The target was a bacterial cell wall hydrolase SleB domain-containing protein.

Target sequence: MPTAQELLPDPNKPLSEHSELQLLAMVLFGEARGEPPQTREGIGHAIINRALHPSWWGRNLKEVILKPWQFSSFNGPEVILVIKPHQVDPNYRKLREPLRYESPQVWGDCCNAAIEAYKRLTQATLPDLVKGANHYYDTSIPAPRWADPEKFVLALPASRRGHEVRFYKL

Starting minibinder sequence: SRGRKAALEFILDLLKKGKSISETIKEAEKRLKETQKDKKEAEYSAPGKSAHFLKGVEKALKEFIEKLKKLQ

In silico complex, binder last:
């Protein structure tokens, strides 16, 4: 398995030229680097579940991660049409240069979560920490329209006190 | 919210560049249509944050357009 250093993004490469595992580490860095370890890995599993069950969200892991508007931290050039700079998510620049903004340990923790979830692409018997969920949201925002209680799977702790990450299988 | 801030900065940038109230309304209405298209694409975003952001932009643009129209 690649090291955290080998997984570092190259800011001079297009996002599409990064490996699937690099992109998974980058999206977990952008979406979940501050979350508890179980929640960060759970988000990784939800992304892997999309890749394992192709649908409108993409046919493979790279397409899933780069699907416009799906992961807010990827809202930037190469993924969405940017007309004004303020449309670019603050995390977009950071996930392209993680060691500029966070410690090697923070990046390493994101890589470890990515590696564990990624194993499920080739090892079907490994446990799915989110039991088929393919959507999630943090309760710090209003519930999305798709957050149907009948599709709720489980919740995992969030870093923000009084909040949680809720997982759904749509 | 980030969406409201984004909409405000867009409007203020137009006015800072010297656009008339009428021209600013026209540009804001164009941006509103673009935002609504993006909002539809983001409707089922996994973390919900993209949809939430775009809803905030949409709401604020509608509000600011109405306020600008009252200044004419």
């Amino acid at each position: 398995m690649p090291t955290a250093q080998e997984l570092l993004p190259d800011p001079n490469k297009p996002l599409s030229e990064h490996s699937e595992l690099q992109l998974l580490a980058m999206v977990l860095f952008g979406e979940a680097r501050g979350e508890p370890p179980q929640t960060r890995e759970g988000i990784g599993h939800a992304i892997i579940n999309r890749a394992l069950h192709p649908s409108w969200w993409g046919r493979n892991l790279k397409e899933v991660i780069l699907k416009p508007w799906q992961f807010s931290s990827f809202n930037g050039p190469e993924v969405i049409l940017v007309i004004k700079p303020h449309q670019v998510d603050p995390n977009y620049r950071k996930l392209r240069e993680p060691l500029r903004y966070e410690s090697p340990q923070v990046w390493g923790d994101c890589c470890n979560a990515a590696i564990e979830a990624y194993k499920r692409l080739t090892q079907a018997t490994l446990p799915d920490l989110v039991k088929g969920a393919n959507h999630y949201y943090d309760t710090s925002i209003p519930a999305p329209r798709w957050a149907d209680p009948e599709k709720f799977v489980l919740a995992l702790p969030a870093s923000r006190r009084g909040h949680e990450v809720r997982f759904y299988k749509l | 919210s980030r969406g409201r801030k984004a909409a405000l900065e867009f409007i203020l940038d137009l006015l800072k560049k010297g656009k008339s109230i009428s021209e600013t309304i026209k540009e804001a209405e164009k941006r509103l249509k673009e935002t609504q298209k993006d909002k539809k694409e983001a409707e089922y975003s996994a973390p919900g944050k993209s949809a939430h952001f775009l809803k905030g932009v949409e709401k604020a643009l509608k509000e600011f357009i109405e306020k600008l129209k009252k200044l004419q």

All structures were predicted, and the effect of each mutation was inferred from the modelled interface rather than measured.

The first trial was Glu41Gln + Ala42Asp, at the end of the binder's second helix, where both original residues lay against the target's Trp69. The pair ranked lower than the starting design, which remained the parent. The variant could not be placed reliably on the target. A carboxylate at position 42 may have been a poor neighbor for the indole, but the two mutations were not tested separately.

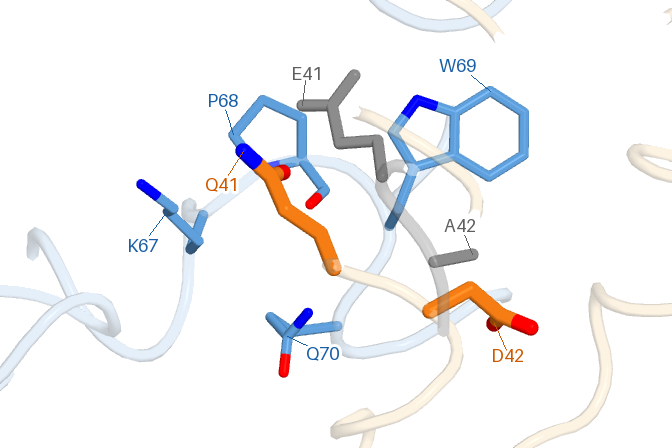
Glu41Gln + Ala42Asp near the target's Lys67, Pro68, Trp69 and Gln70, with old side chains gray, new ones orange and target residues blue. Only one of the repeated predictions is pictured each time, with dashes for its possible hydrogen bonds; the text counts only contacts that most of the models share.

Tyr44Lys replaced a binder ring that rested against the target's Trp56 and Trp146, at a position whose backbone hydrogen-bonded to the target's His135. Predicted binding was reduced, and the mutation was dropped. No dependable binding mode emerged, suggesting that this parent relied on the aromatic contacts.

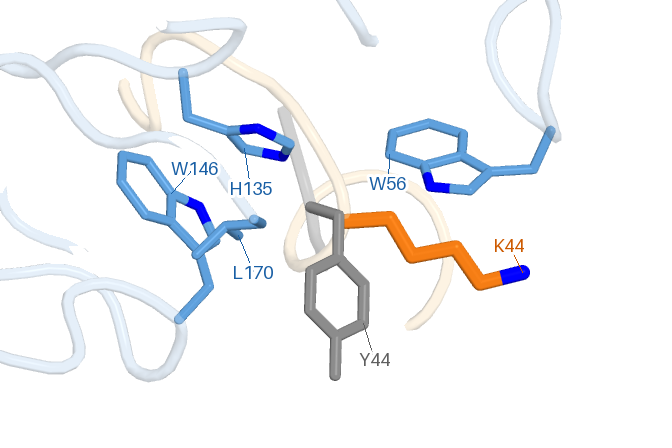
Tyr44Lys with the target's Trp56, His135, Trp146 and Leu170.

Glu34Asn altered a residue in the binder's second helix that had no consistent partner on the target. It was computed to be unfavorable and was not kept. The placement of the binder became uncertain, which the contacts did not explain, although asparagine's weaker preference for helices may have contributed.

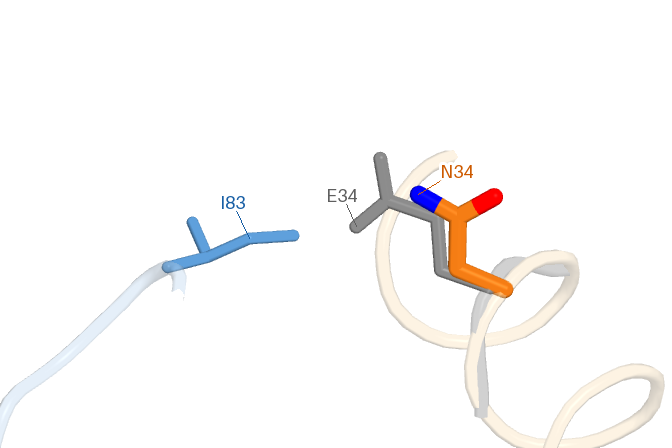
Glu34Asn near the target's Ile83, with the variant laid onto the parent's pose.

Next came Glu9Ser + Pro47Asn. Glu9, in the binder's first helix, grazed the target's His86, while Pro47, in the loop between the second and third helices, sat against the target's Phe71 and Tyr136. The combination was expected to enhance affinity and became the parent. Asn47 stayed against Tyr136 and hydrogen-bonded to the target's Glu31, whereas Ser9 only brushed the target's Lys84, His86 and Gln87. The binder's Asp13 and Tyr44 also gained contacts with the target's Ile83 and Leu170, respectively. An amide can donate a hydrogen bond where proline cannot, a plausible source of the gain, though neither mutation was tried alone.

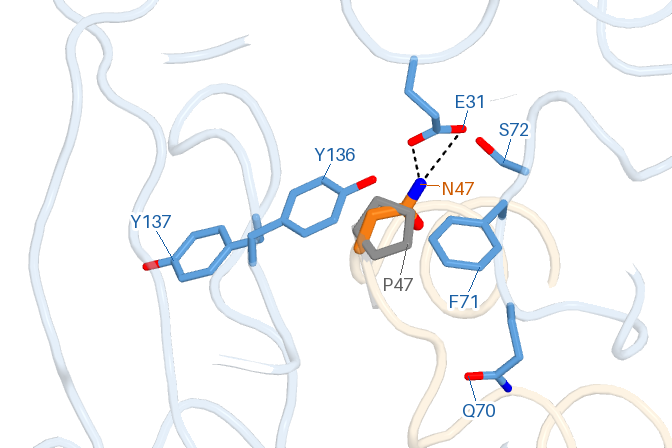
Pro47Asn with the target's Glu31, Phe71, Ser72 and Tyr136.

Ala46His + Leu54Tyr enlarged two binder residues. Ala46, in the loop, touched the target's Phe71 and made main-chain hydrogen bonds with its Gln70 and Tyr136; Leu54, in the third helix, leaned on the target's Trp69. The variant ranked far lower and was discarded. It had no well-defined position on the target. With the backbone held so close at position 46, histidine probably lacked room, but Tyr54 could also have been responsible.

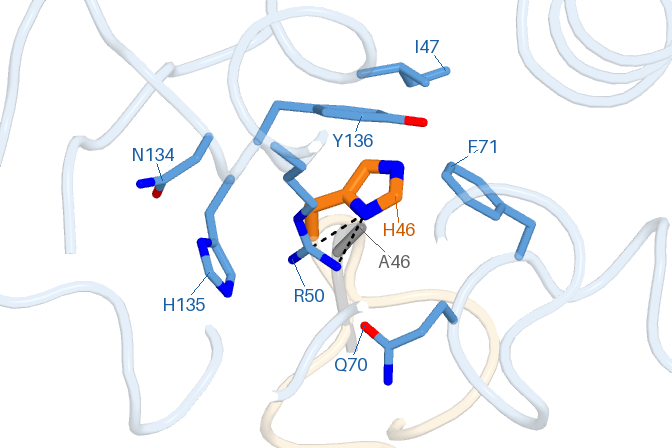
Ala46His with the target's Arg50, Gln70, Phe71 and Tyr136.

Ala42Phe put an aromatic ring where the binder's methyl group had met the target's Trp69. Predicted binding was sharply reduced, so alanine stayed. The model found no convincing complex. Together with the earlier aspartate variant, this suggested that the helix approached Trp69 too closely to accept a larger side chain.

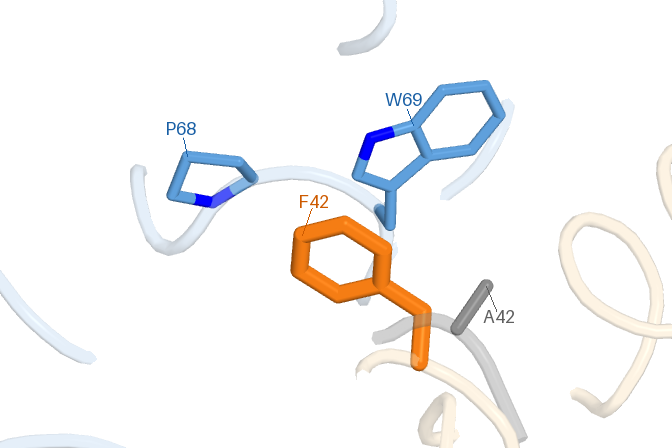
Ala42Phe beside the target's Pro68 and Trp69.

Tyr44Lys was then tried on the parent carrying Ser9 and Asn47. Here the tyrosine contacted the target's Trp56, Trp146 and Leu170, and its backbone still bonded to His135. This time the mutation was computed to be favorable, and it was carried forward. Of those partners, Lys44 retained only Trp56. A lysine can lay its aliphatic chain and positive charge against an indole, but the contacts alone did not account for the gain. Perhaps the intervening mutations had secured the binder enough to make the tyrosine dispensable.

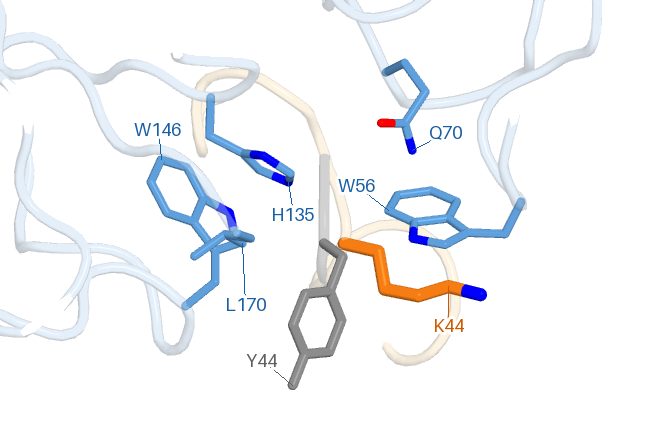
Tyr44Lys with the target's Trp56, Gln70, His135, Trp146 and Leu170.

Ser45Ala removed the hydroxyl from a binder loop residue that nestled against the target's Gln70 and made a backbone hydrogen bond to its Trp146. It ranked lower, leaving the parent in place. Ala45 kept both interactions, and the binder gained a salt bridge from Glu41 to the target's Lys67 and a backbone bond from Lys44 to the target's His135. However, the binder's Ala46 lost its backbone-to-backbone bond with Gln70, so serine may have helped hold the loop in register.

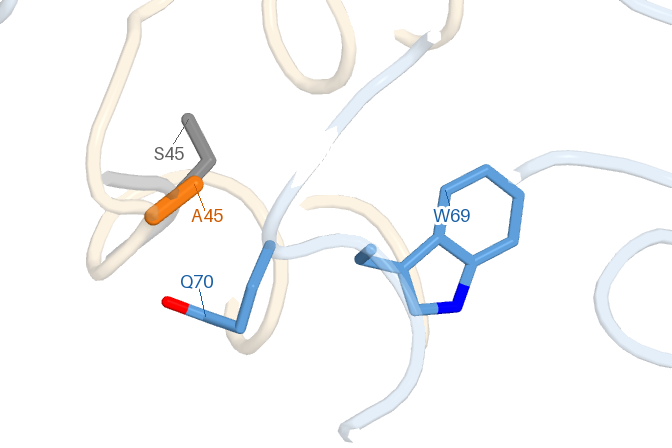
Ser45Ala beside the target's Trp69 and Gln70.

Ser45Met placed a long hydrophobic side chain at the same spot next to the target's Gln70. It was expected to reduce affinity greatly and was rejected. The binder no longer docked in a reliable way, probably because the loop had no space for methionine.

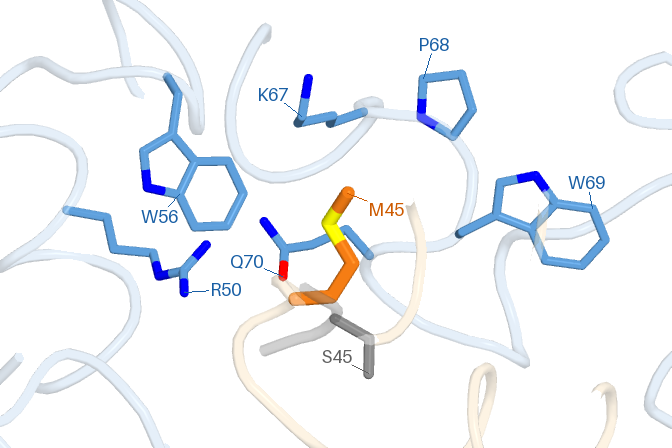
Ser45Met with the target's Arg50, Trp56, Trp69 and Gln70.

Ala46Tyr returned to the binder alanine that touched the target's Phe71 and bonded through its backbone to Gln70 and Tyr136. The change was computed to be strongly unfavorable and was not adopted. The arrangement of the complex was left unresolved. As a single mutation, it supported the idea that a ring here would push the main chains beyond hydrogen-bonding distance.

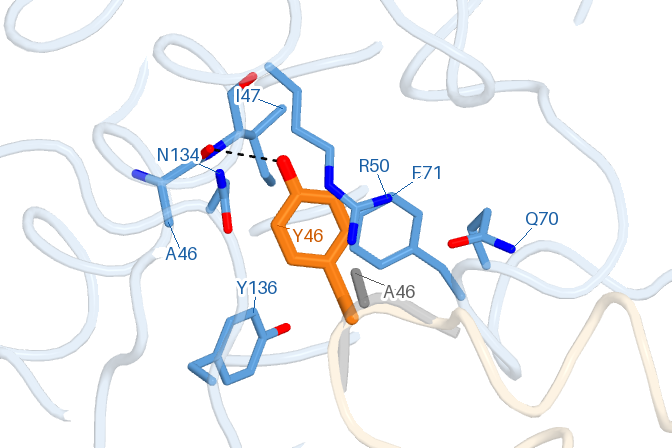
Ala46Tyr with the target's Arg50, Gln70, Phe71 and Tyr136.

Lys5Val changed a residue in the binder's first helix that made no lasting contact with the target. Predicted binding was reduced, and lysine was retained. Valine made no steady contact either, so any cause was probably indirect, such as the poor fit of a beta-branched residue in a helix.

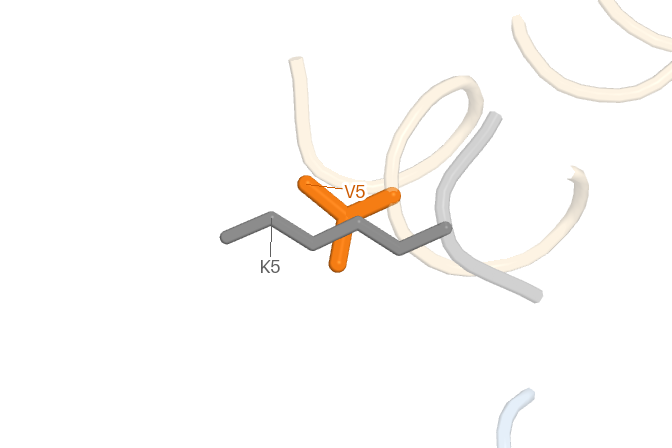
Lys5Val, with no target residue close enough to be drawn.

Ser45Asn offered a different polar group in place of the binder's serine beside the target's Gln70. The variant ranked far lower and was set aside. Its binding mode could not be established. Across the three substitutions, position 45 appeared to need both small size and a hydroxyl.

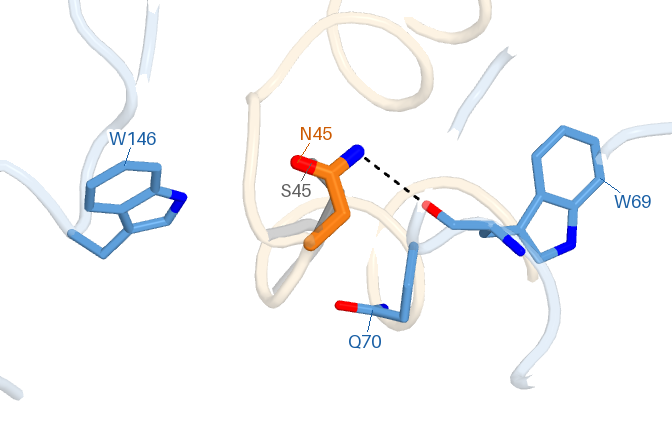
Ser45Asn with the target's Trp69, Gln70 and Trp146.

Asp38Asn neutralized a residue in the binder's second helix that lay against the target's Trp69. This was expected to reduce affinity, and the parent stood. Asn38 still touched the tryptophan, but the binder's Glu41 no longer did, hinting at a small shift of the helix.

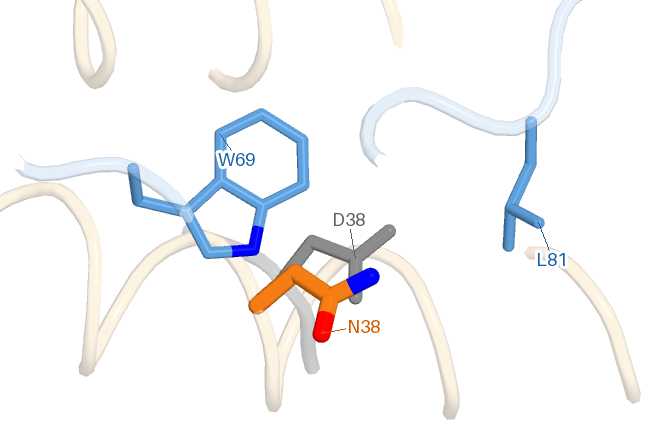
Asp38Asn near the target's Trp69 and Leu81.

Ala6Glu lengthened a side chain in the binder's first helix that only skimmed the target's His86 and Gln87. Predicted binding was essentially unchanged, so the mutation was not taken up. Glu6 made fuller contact with both residues, but that may have been offset by the cost of partly burying a charge.

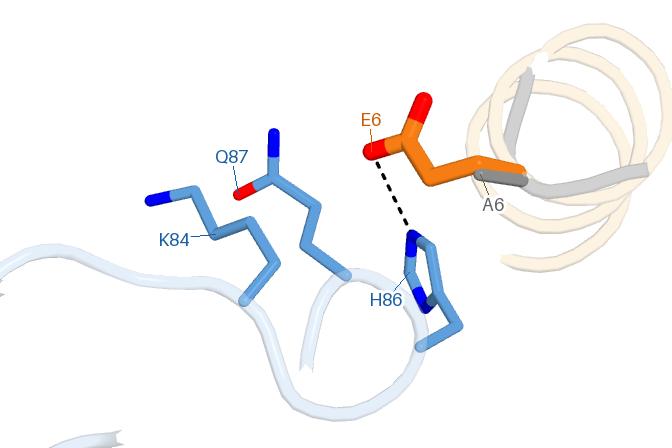
Ala6Glu with the target's Lys84, His86 and Gln87.

Arg31Asn shortened and neutralized a residue in the binder's second helix that made glancing contact with the target's Leu81 and Val82. It ranked far higher and became the parent. Asn31 settled against the target's Lys84, and the binder's Glu34 formed a salt bridge with that same lysine. Farther away, the binder's Lys49 paired with the target's Glu31. Removing a bulky positive side chain probably let Lys84 approach the helix.

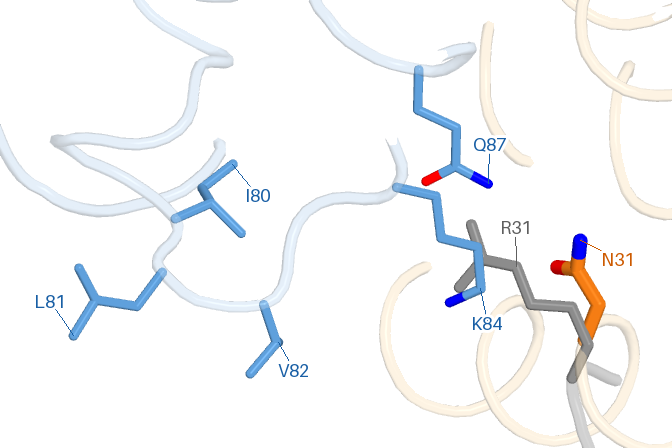
Arg31Asn with the target's Leu81, Val82, Lys84 and Gln87.

Asn47Asp put a charge on the binder loop residue that hydrogen-bonded to the target's Glu31 and rested on its Tyr136. It ranked about level with the parent, which was kept. Asp47 stayed against Tyr136 and hydrogen-bonded to the side chain and backbone of the target's Ser72. It also sat close to the like-charged Glu31, and the binder's Lys49 traded its salt bridge there for contact with Ser72. The gains and losses seemed to cancel.

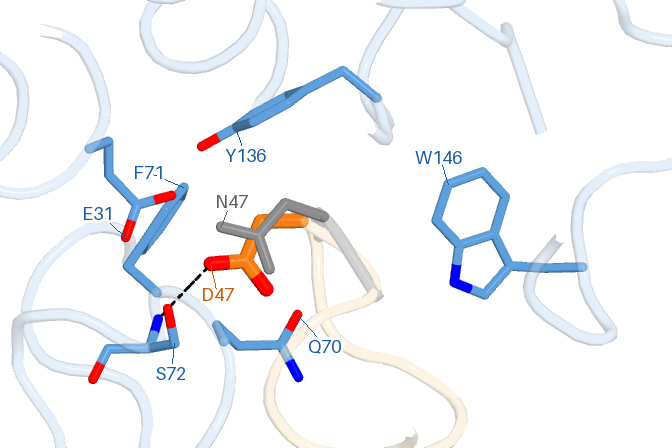
Asn47Asp with the target's Glu31, Ser72 and Tyr136.

The best design overall carried Glu9Ser + Arg31Asn + Tyr44Lys + Pro47Asn. It ranked far higher than the starting design, and its interface was predicted with confidence.

Final sequence: SRGRKAALSFILDLLKKGKSISETIKEAEKNLKETQKDKKEAEKSANGKSAHFLKGVEKALKEFIEKLKKLQ

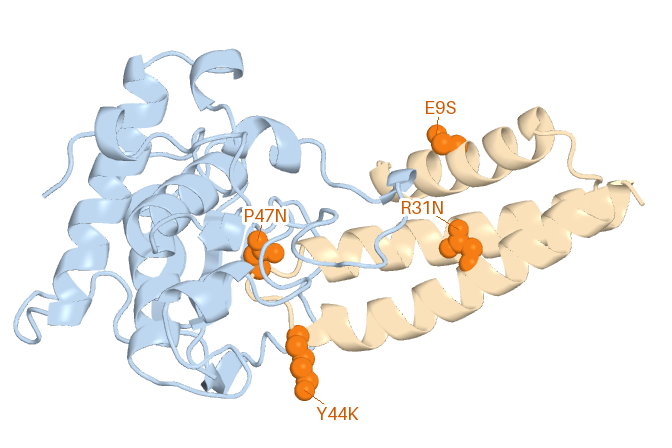
The final complex, with the target pale blue, the binder pale orange and the side chains that differ from the start as orange spheres.

The predictions favored a binder with a compact loop, Ser45 followed by Ala46, whose backbone could bond to the target's Gln70, Tyr136 and Trp146. The target's Trp69 was surrounded by the binder's Asp38, Glu41, Ala42, Ser50 and Leu54, with small size preferred at position 42 and aspartate over asparagine at 38. Position 47 accepted either asparagine or aspartate as a hydrogen-bonding residue, while lysine at 44, against the target's Trp56, was favored only once Ser9 and Asn47 were present.

Around this core, the modelled interface paired opposite charges: the binder's Arg2, Glu34, Glu43 and Lys49 met the target's Asp89, Lys84, Arg145 and Glu31, respectively, although only Glu34 among them was mutated. The predictions argued against arginine at binder position 31, where a short neutral side chain suited the target's Lys84, and most strongly against added bulk at positions 42, 45 and 46.